# Reading a Nanobody Interface, One Replacement at a Time

The target is a bacterial protein annotated as a PII-uridylyltransferase/glutamine-synthetase adenylyltransferase domain-containing protein. Proteins of this family help bacteria adjust their nitrogen metabolism. The chain studied here may be only one domain of the full protein.

Target sequence: MPENLAEEIYRLRQRMEKELGKENDQHRNIKTGRGGMVDVEFIAQYLQLKHGKGRPDLQCRNTLDALAVLQSESLISEKDYETLSTGYKFLRRLENKLRLVHDQSVNELTADSAYLKKLARHLGYKESSGHPEQLFQQEYAARTQAIREAFNRILSCSENA

The binder is a nanobody, a single antibody domain that reaches its target mainly through three loops, CDR1, CDR2 and CDR3. Residues are numbered sequentially along each chain, so the numbers do not follow an antibody scheme.

Starting binder sequence: EVQLQESGGGLVQAGGSLRLSCAASGRTLYIRAMGWFRQAPGKEREFVAEIRVIGGITYYADSVKGRFTISRDNAKNTVYLQMNSLKPEDTAVYYCAARLLGSGGDYYWGQGTQVTVSS

Predicted structure:
Amino acid sequence: MPENLAEEIYRLRQRMEKELGKENDQHRNIKTGRGGMVDVEFIAQYLQLKHGKGRPDLQCRNTLDALAVLQSESLISEKDYETLSTGYKFLRRLENKLRLVHDQSVNELTADSAYLKKLARHLGYKESSGHPEQLFQQEYAARTQAIREAFNRILSCSENA
Amino acid sequence: EVQLQESGGGLVQAGGSLRLSCAASGRTLYIRAMGWFRQAPGKEREFVAEIRVIGGITYYADSVKGRFTISRDNAKNTVYLQMNSLKPEDTAVYYCAARLLGSGGDYYWGQGTQVTVSS
Repeated sequence: MPENLAEEIYRLRQRMEKELGKENDQHRNIKTGRGGMVDVEFIAQYLQLKHGKGRPDLQCRNTLDALAVLQSESLISEKDYETLSTGYKFLRRLENKLRLVHDQSVNELTADSAYLKKLARHLGYKESSGHPEQLFQQEYAARTQAIREAFNRILSCSENA
Repeated sequence: EVQLQESGGGLVQAGGSLRLSCAASGRTLYIRAMGWFRQAPGKEREFVAEIRVIGGITYYADSVKGRFTISRDNAKNTVYLQMNSLKPEDTAVYYCAARLLGSGGDYYWGQGTQVTVSS
């Protein structure tokens, strides 16, 4: 196990977030942005490297399968497993809907209200609330924040560095 | 996107060796893993080997363990498949595959290179 593995992953993640995510108030990136799919994937890969020597049962190629095995071996808590697995599934579903709305691979969410209402309807947020785009935005923010908090805690890479 | 270019296929006698190469270009920062699948005539495409970019973890199908070795040149975004002790049942079109970060496991595919092992 490389002694600086967490630092290498964190450095690469910061580079990807800056160069590929390019998030701001008007744009979010569901894959490479803060708390996106890449955070979950790096957590799984980190834990597989940290704990995986001599453990072929931990060498799952699929991210969700890896998280399940890690949880079954008590290498992540049940709370972290729930956060990471359901958050990843949420982002995967969002990715699929974005692909259906666009004719190319699109990973960005824009802040346009009409766009977000259309997307929220396709995702199944209830029209009866009057604010399906707000419900979507609240869930997206909560899930991505929880994923990023798990990322920082699991890699032990505090933002005070 | 990512583009994959295979090379190194050919005809070899049983017991022989071949080395396949696959070079990646384009948006290579997204690459999570690169590897190889193969497809024999009339059969489904099957997993052969994969190497992760981070940490270099390797995975092999049981049918090739001990005979095939996957490796990666990080500087060139190139993976290699060293195939030793080749058997006629290894005959297939070999496809380079890349899994991208955030893709949920989806693959980008090369065009394939033929490997034929004569008895």

None of these binders has been made or tested: the structures and the binding outcomes alike are computed.

## The site

The target's site combines two surfaces. One is helical and largely greasy, with I9, L12, M16, L20, V38, F42 and L49 exposed among polar and charged neighbors such as E41, Q45 and Q48. The other is a polar loop region, including K31, T32 and the stretch Q59 to N62, where R61 carries a positive charge.

In the starting model, binder CDR1 lies near target L20 and R61. CDR2 spans both surfaces: I54 sits among I9, L12 and F42, while E50 forms a salt bridge with R61. In CDR3, L101 rests on M16, V38 and F42. Each step below makes one or two replacements in the parent sequence, the best design so far, and a replacement is kept only if the predicted binding improves.

## L101R/D106T

Predicted outcome for L101R/D106T: a large loss of affinity. The parent sequence stays as it is.

Both positions are in CDR3. In the parent, L101 covers target M16, V38 and F42, while D106 forms a salt bridge with the binder's own R99. The modelled pose of the variant is too uncertain to supply new contacts. A plausible reason for the loss is that arginine brings a charge to a greasy patch, but D106T also removes R99's partner, and the two effects cannot be separated.

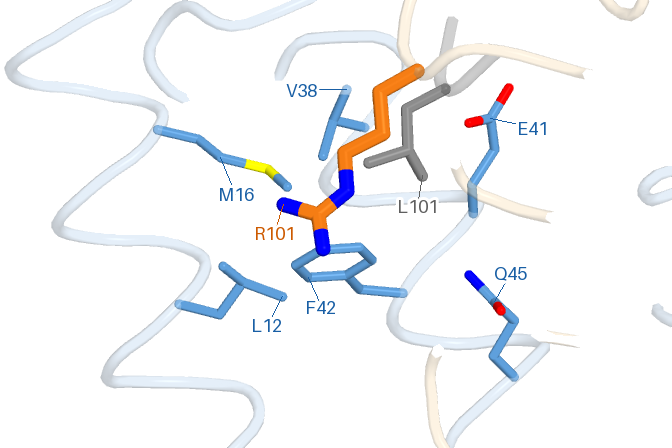
L101R in close-up, with the old side chain gray, the new one orange and target residues blue, including M16, V38 and F42; the variant is laid onto the earlier design's pose. The close-ups each come from a single predicted structure, whose polar contacts are dashed; the text goes by what most predictions agree on, which may be fewer bonds.

## I57S/G102Y

The binder with I57S/G102Y is predicted to underperform the parent sequence, so neither replacement is kept.

I57, in CDR2, packs against target L49. G102, in CDR3, uses its backbone to hydrogen-bond with K31 and E41. Again the variant has no reliable pose. Serine is smaller and more polar than isoleucine, so it probably offers L49 less greasy contact; tyrosine puts a large side chain where there was none. Either change could contribute, and the pair does not say which matters more.

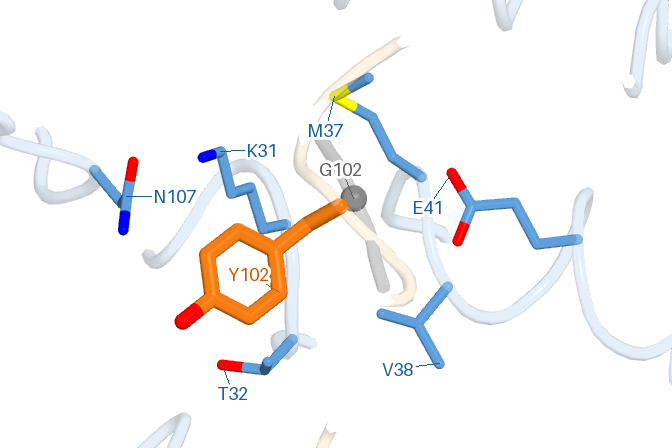
G102Y in close-up near target K31, V38 and E41, with the variant laid onto the earlier design's pose.

## R32N

R32N vs. the parent sequence: predicted stronger. N32 is carried forward.

In CDR1, the side chain of R32 hydrogen-bonds to the backbone of target R61 and to T63. The shorter, neutral N32 gives up both bonds and hydrogen-bonds to Q45 instead. Counting bonds alone would not predict a gain. One possible reason is charge: the replacement takes a positive side chain away from the neighborhood of positively charged R61, while keeping a polar group for polar Q45.

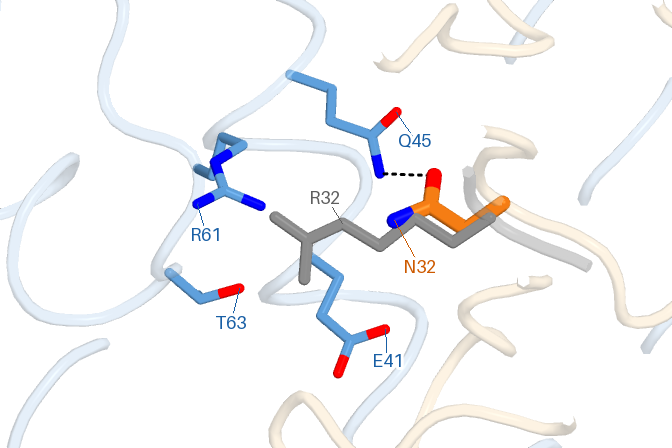
R32N in close-up, with target Q45, R61 and T63 among the residues drawn.

## L101W

Binding of the target by this binder after L101W is predicted to improve, and W101 joins N32 in the parent sequence.

L101 already packs on target M16, V38 and F42. W101 keeps all three contacts and adds E41 and Q45. The likely reason is size: tryptophan's broad aromatic side chain can cover more of this mostly greasy helical surface than leucine can. Here the position is changed alone, so the predicted gain belongs to this replacement.

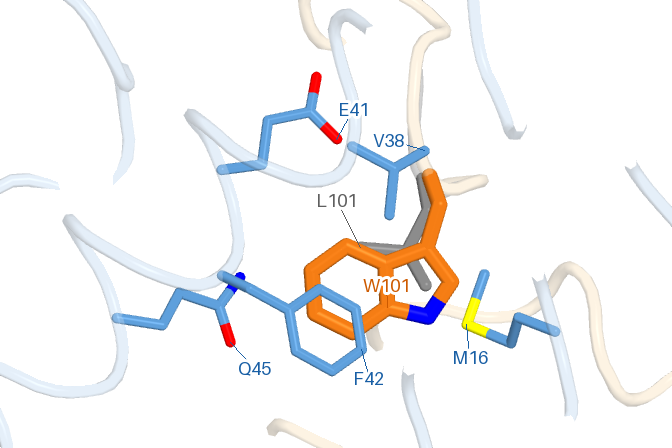
L101W in close-up against target M16, V38, E41, F42 and Q45.

## E50Y

With E50Y, the binder is expected to bind less tightly, and E50 is retained.

E50, in CDR2, forms a salt bridge with target R61. Tyrosine has no negative charge to replace it, and Y50 makes only marginal contact with R55. The whole pose also shifts. Binder F47 no longer packs on R61, R52 loses its hydrogen bond to the backbone of C60, and Y59 exchanges its contact with Q59 for one with P56. The missing charge pair is a reasonable explanation for the loss, though the wider rearrangement may add to it.

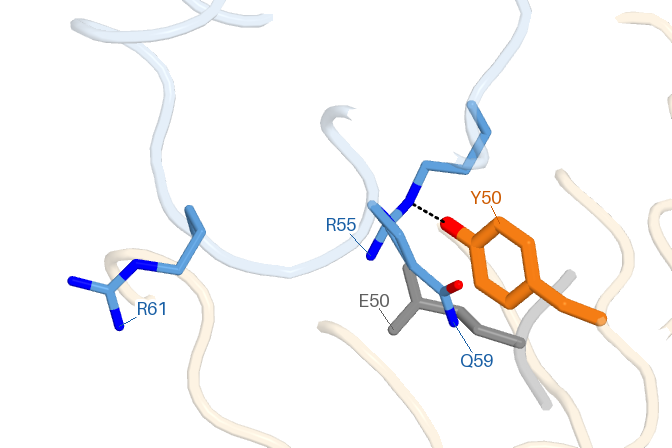
E50Y in close-up, with target R55, Q59 and R61 drawn.

## R52S/G102F

Carrying R52S/G102F, the binder is predicted to attach to the target much less firmly. Both replacements are dropped.

R52, in CDR2, reaches across the site: its side chain packs on target Q45, hydrogen-bonds to Q48 and hydrogen-bonds to the backbone of C60. Serine is probably too short to do all of this. G102F, meanwhile, puts a bulky aromatic ring where the parent's backbone bonds with K31 and E41. The variant's pose is not dependable, so the large loss cannot be divided between the two positions.

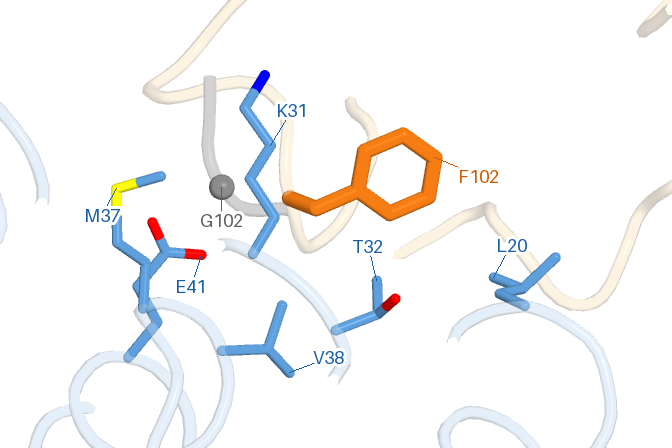
G102F in close-up near target K31, V38 and E41.

## N32Y/I54G

Predicted outcome for N32Y/I54G: a large loss of affinity. The parent sequence is unchanged.

N32 hydrogen-bonds to target Q45 from CDR1, and I54 fills the greasy area around I9, L12 and F42 from CDR2. Glycine has no side chain with which to fill that area, which may account for much of the loss. Tyrosine is also far larger than asparagine, however, and with no trustworthy pose for the variant its share remains unknown.

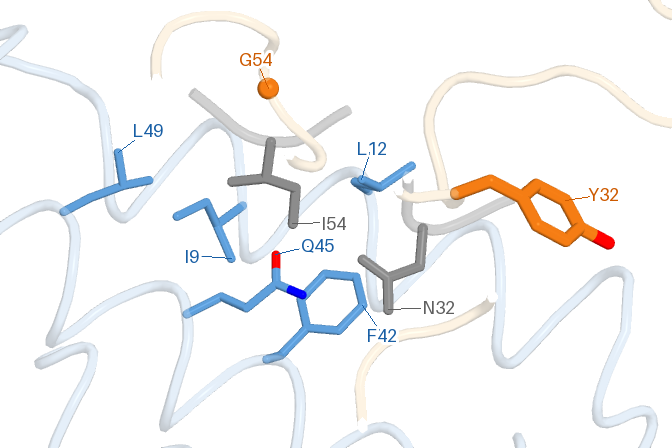
I54G and N32Y in close-up, with target I9, L12, F42 and Q45 among the residues drawn and the variant laid onto the earlier design's pose.

## R52S/Y59D

The binder with R52S/Y59D is predicted to underperform the parent sequence, and neither replacement is carried forward.

Both positions are in CDR2. S52 retains only a slight contact with target Q45, losing the hydrogen bonds to Q48 and to the backbone of C60. Y59 packs on Q59 and R61 in the parent; D59 instead forms a salt bridge with R61. The model also gains contact between I54 and L49, and a backbone hydrogen bond from G104 to E41, but F47 leaves R61. These gains apparently do not make up for the losses, and shortening R52 is one likely cause.

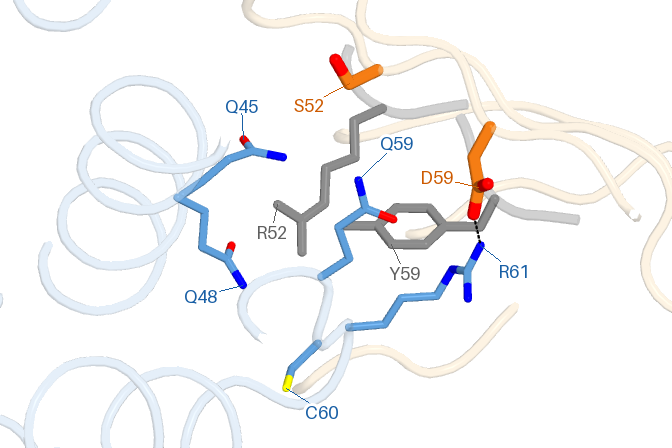
R52S and Y59D in close-up, with target Q45, Q48, C60 and R61 among the residues drawn.

## N32I/I57T

N32I/I57T vs. the parent sequence: predicted much weaker. N32 and I57 both stay.

I32 still packs on target Q45 but cannot hydrogen-bond to it through its side chain. T57 makes only faint contact with L49 and Q59, where I57 packs on L49. Elsewhere, L29 loses E19 and L20, and I54 loses F42. Poorer matching of polarity at both positions may contribute, but the pair leaves their separate costs open.

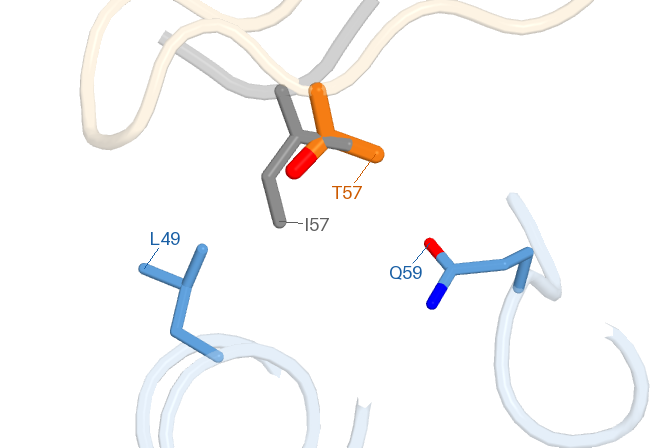
I57T in close-up beside target L49 and Q59.

## L29Y/Y59G

Binding of the target by this binder after L29Y/Y59G is predicted to deteriorate sharply, so the parent sequence stands.

L29, in CDR1, packs on target R15, M16, E19 and L20. Y29 remains well engaged: it packs on L12, R15 and M16 and hydrogen-bonds to R15. G59, by contrast, has no lasting target contact, and the salt bridge between E50 and R61 disappears as well. The loss of side-chain contact at position 59 is a plausible contributor, but these paired replacements do not isolate it.

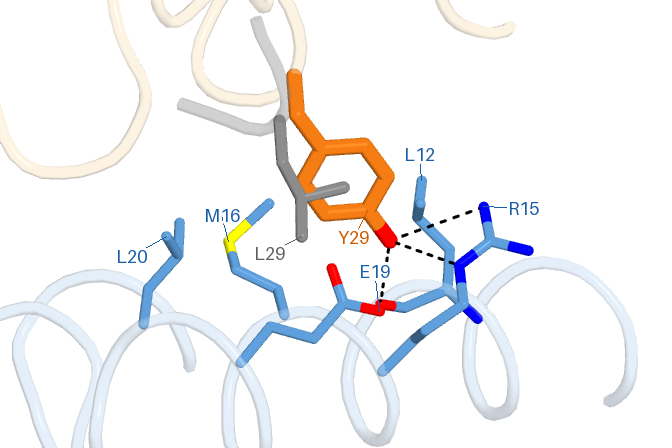
L29Y in close-up, with target L12, R15, M16, E19 and L20 drawn.

## Y30I/G105D

With Y30I/G105D, the binder is expected to bind more tightly, and both replacements enter the parent sequence.

In CDR1, I30 packs on target L20 just as Y30 did, so a greasy contact is preserved with a smaller side chain. In CDR3, G105 has no steady contact with the target, whereas D105 hydrogen-bonds to N62. That new polar contact may help, but the gain belongs to the pair, and neither replacement can claim it alone.

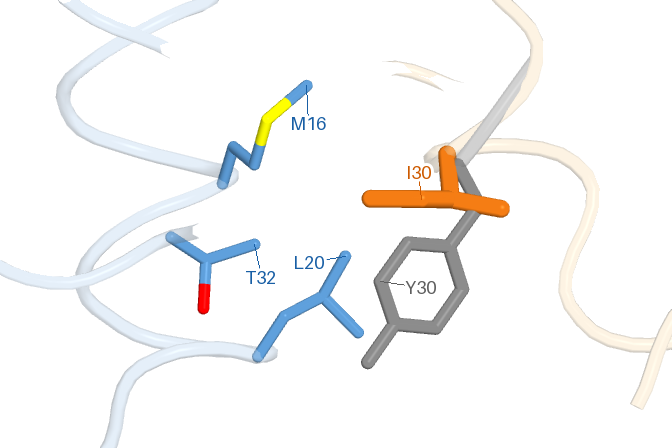
Y30I in close-up near target M16, L20 and T32.

## N32Q/G104S

Carrying N32Q/G104S, the binder is predicted to attach to the target with about equal firmness. The parent sequence is kept.

Q32 maintains the hydrogen bond to target Q45. In CDR3, G104 lightly touches E41 and Y88, while S104 lightly touches R92. The bond between D105 and N62 is lost, and D106 comes near E95, which has the same negative charge. Keeping a polar group opposite Q45 may explain part of the tolerance; the contacts do not show why the other changes cost so little.

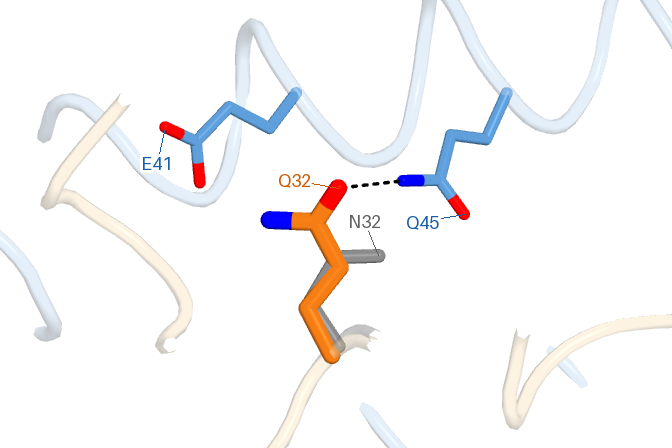
N32Q in close-up beside target E41 and Q45.

## Y59D

Predicted outcome for Y59D: no clear change in affinity. Y59 remains in the parent sequence.

D59 gives up tyrosine's packing on target Q59 and R61 for a salt bridge with R61, while Y107 loses its hydrogen bond to R61. The opposite charges plausibly offset the lost contacts. This single replacement also sheds light on R52S/Y59D: since D59 alone is tolerated, R52S becomes the likelier source of that pair's loss, with the caution that the parent sequence has changed since then.

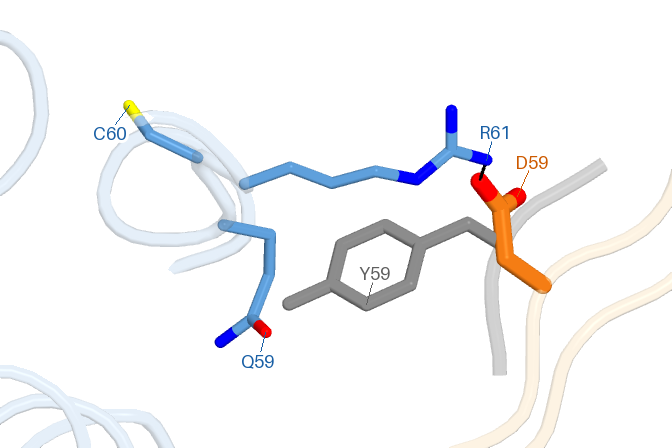
Y59D in close-up, with target Q59, C60 and R61 drawn.

## R99G/L100P

The binder with R99G/L100P is predicted to underperform the parent sequence by a wide margin, and both replacements are rejected.

R99, in CDR3, lies near target R61 despite their like charges, and G99 removes that unfavorable pairing. P100 even gains packing on M16 and L20, which L100 does not touch. Yet the pose shifts: L29 loses M16, and R52 loses its hydrogen bonds to Q48 and to the backbone of C60. Proline restricts the backbone and glycine loosens it, so a reshaped CDR3 is a plausible reason, but the two replacements are not separated.

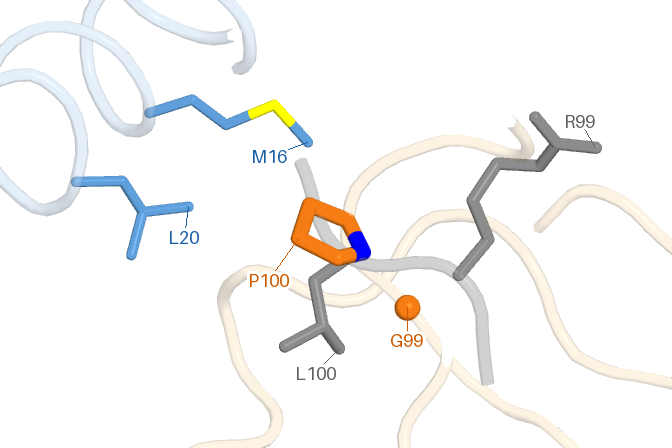
L100P and R99G in close-up near target M16 and L20, with the old binder laid onto the new pose.

## N32Q

N32Q vs. the parent sequence: predicted about equivalent. N32 is retained.

Q32 hydrogen-bonds to target Q45, as N32 does, and also packs on it. The two side chains carry the same polar group and differ mainly in length, which probably explains the similar result. The extra packing brings no clear predicted benefit.

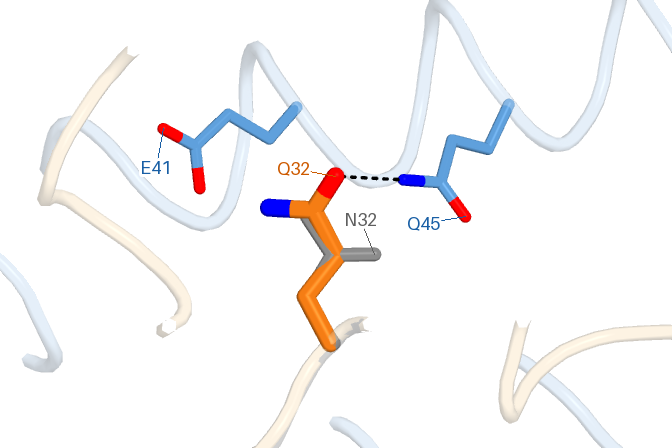
N32Q in close-up beside target E41 and Q45.

## L29S

Binding of the target by this binder after L29S is predicted to remain comparable, and L29 stays.

The contacts would suggest otherwise. L29 packs on target R15, M16, E19 and L20, while S29 only grazes M16, and neighboring I30 loses L20 too. Nothing in the modelled contacts explains why so much lost packing has so little predicted effect.

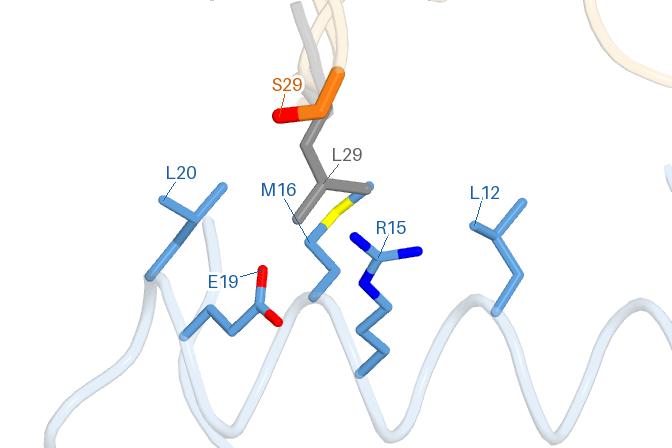
L29S in close-up, with target L12, R15, M16, E19 and L20 drawn.

## G104S

With G104S, the binder is expected to bind about as tightly, so G104 is left in place.

G104 has only light contact with target E41 and Y88, and S104 has no steady contact at all. The hydrogen bond from D105 to N62 also disappears. Since little rests on position 104, a small polar side chain is probably easy to accommodate; the contacts do not explain why losing the D105 bond has no clear cost.

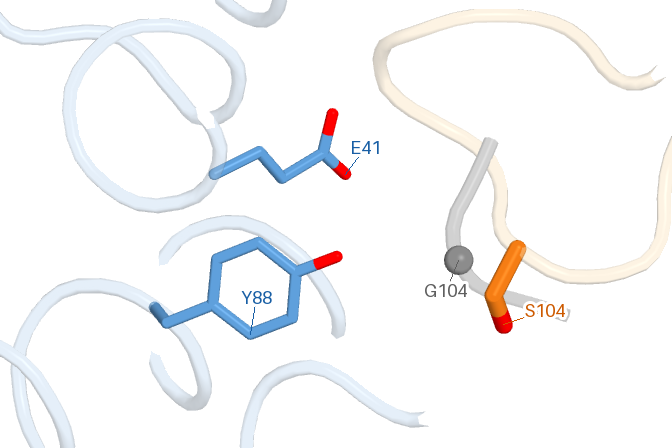
G104S in close-up near target E41 and Y88.

## The best design

The best design carries R32N, L101W, Y30I and G105D, and its predicted binding is far stronger than that of the starting binder.

Best binder sequence: EVQLQESGGGLVQAGGSLRLSCAASGRTLIINAMGWFRQAPGKEREFVAEIRVIGGITYYADSVKGRFTISRDNAKNTVYLQMNSLKPEDTAVYYCAARLWGSGDDYYWGQGTQVTVSS

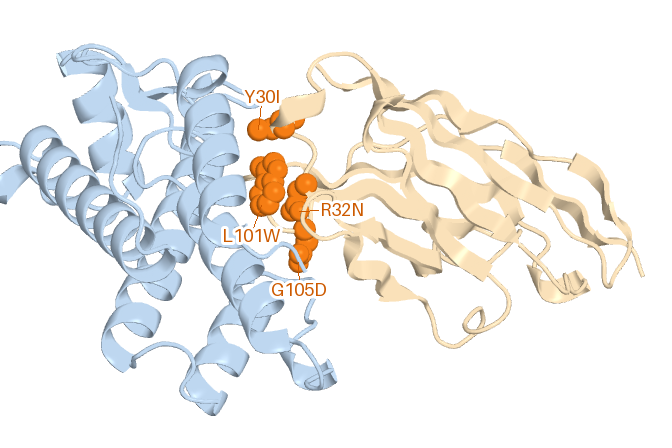
The whole final complex, with the target pale blue, the binder pale orange and the side chains that differ from the start shown as orange spheres.

## What this target wants from a binder

The predictions favor a binder that matches each surface in kind. Against the greasy helices, position 101 wants a large aromatic side chain, and tryptophan is the best one tried; arginine there appears only in a losing pair. I54 and I57 supply further greasy contact, and their smaller or more polar replacements also lose, though always alongside another change.

Near R61, the predictions favor a negative charge at position 50. Position 59 accepts either tyrosine or aspartate, while glycine appears only in a losing pair. R52 links the helices to the loop and is best kept long and able to hydrogen-bond; the evidence against serine is suggestive, not isolated.

Opposite Q45, position 32 favors a small or medium neutral polar side chain: asparagine improves on arginine, and glutamine matches asparagine. Tyrosine and isoleucine fare badly there, but only in pairs. G102 is best left without a bulky side chain, with the same reservation, and the R99/L100 stretch is best not changed to glycine and proline together.

Other positions look more forgiving. Serine is tolerated at 29 and 104, and isoleucine at 30 and aspartate at 105 help as a pair. The general lesson is to protect the contacts that join the two surfaces, fill the greasy patch broadly, and treat a contact list as a guide, since some lost contacts carry no clear predicted cost.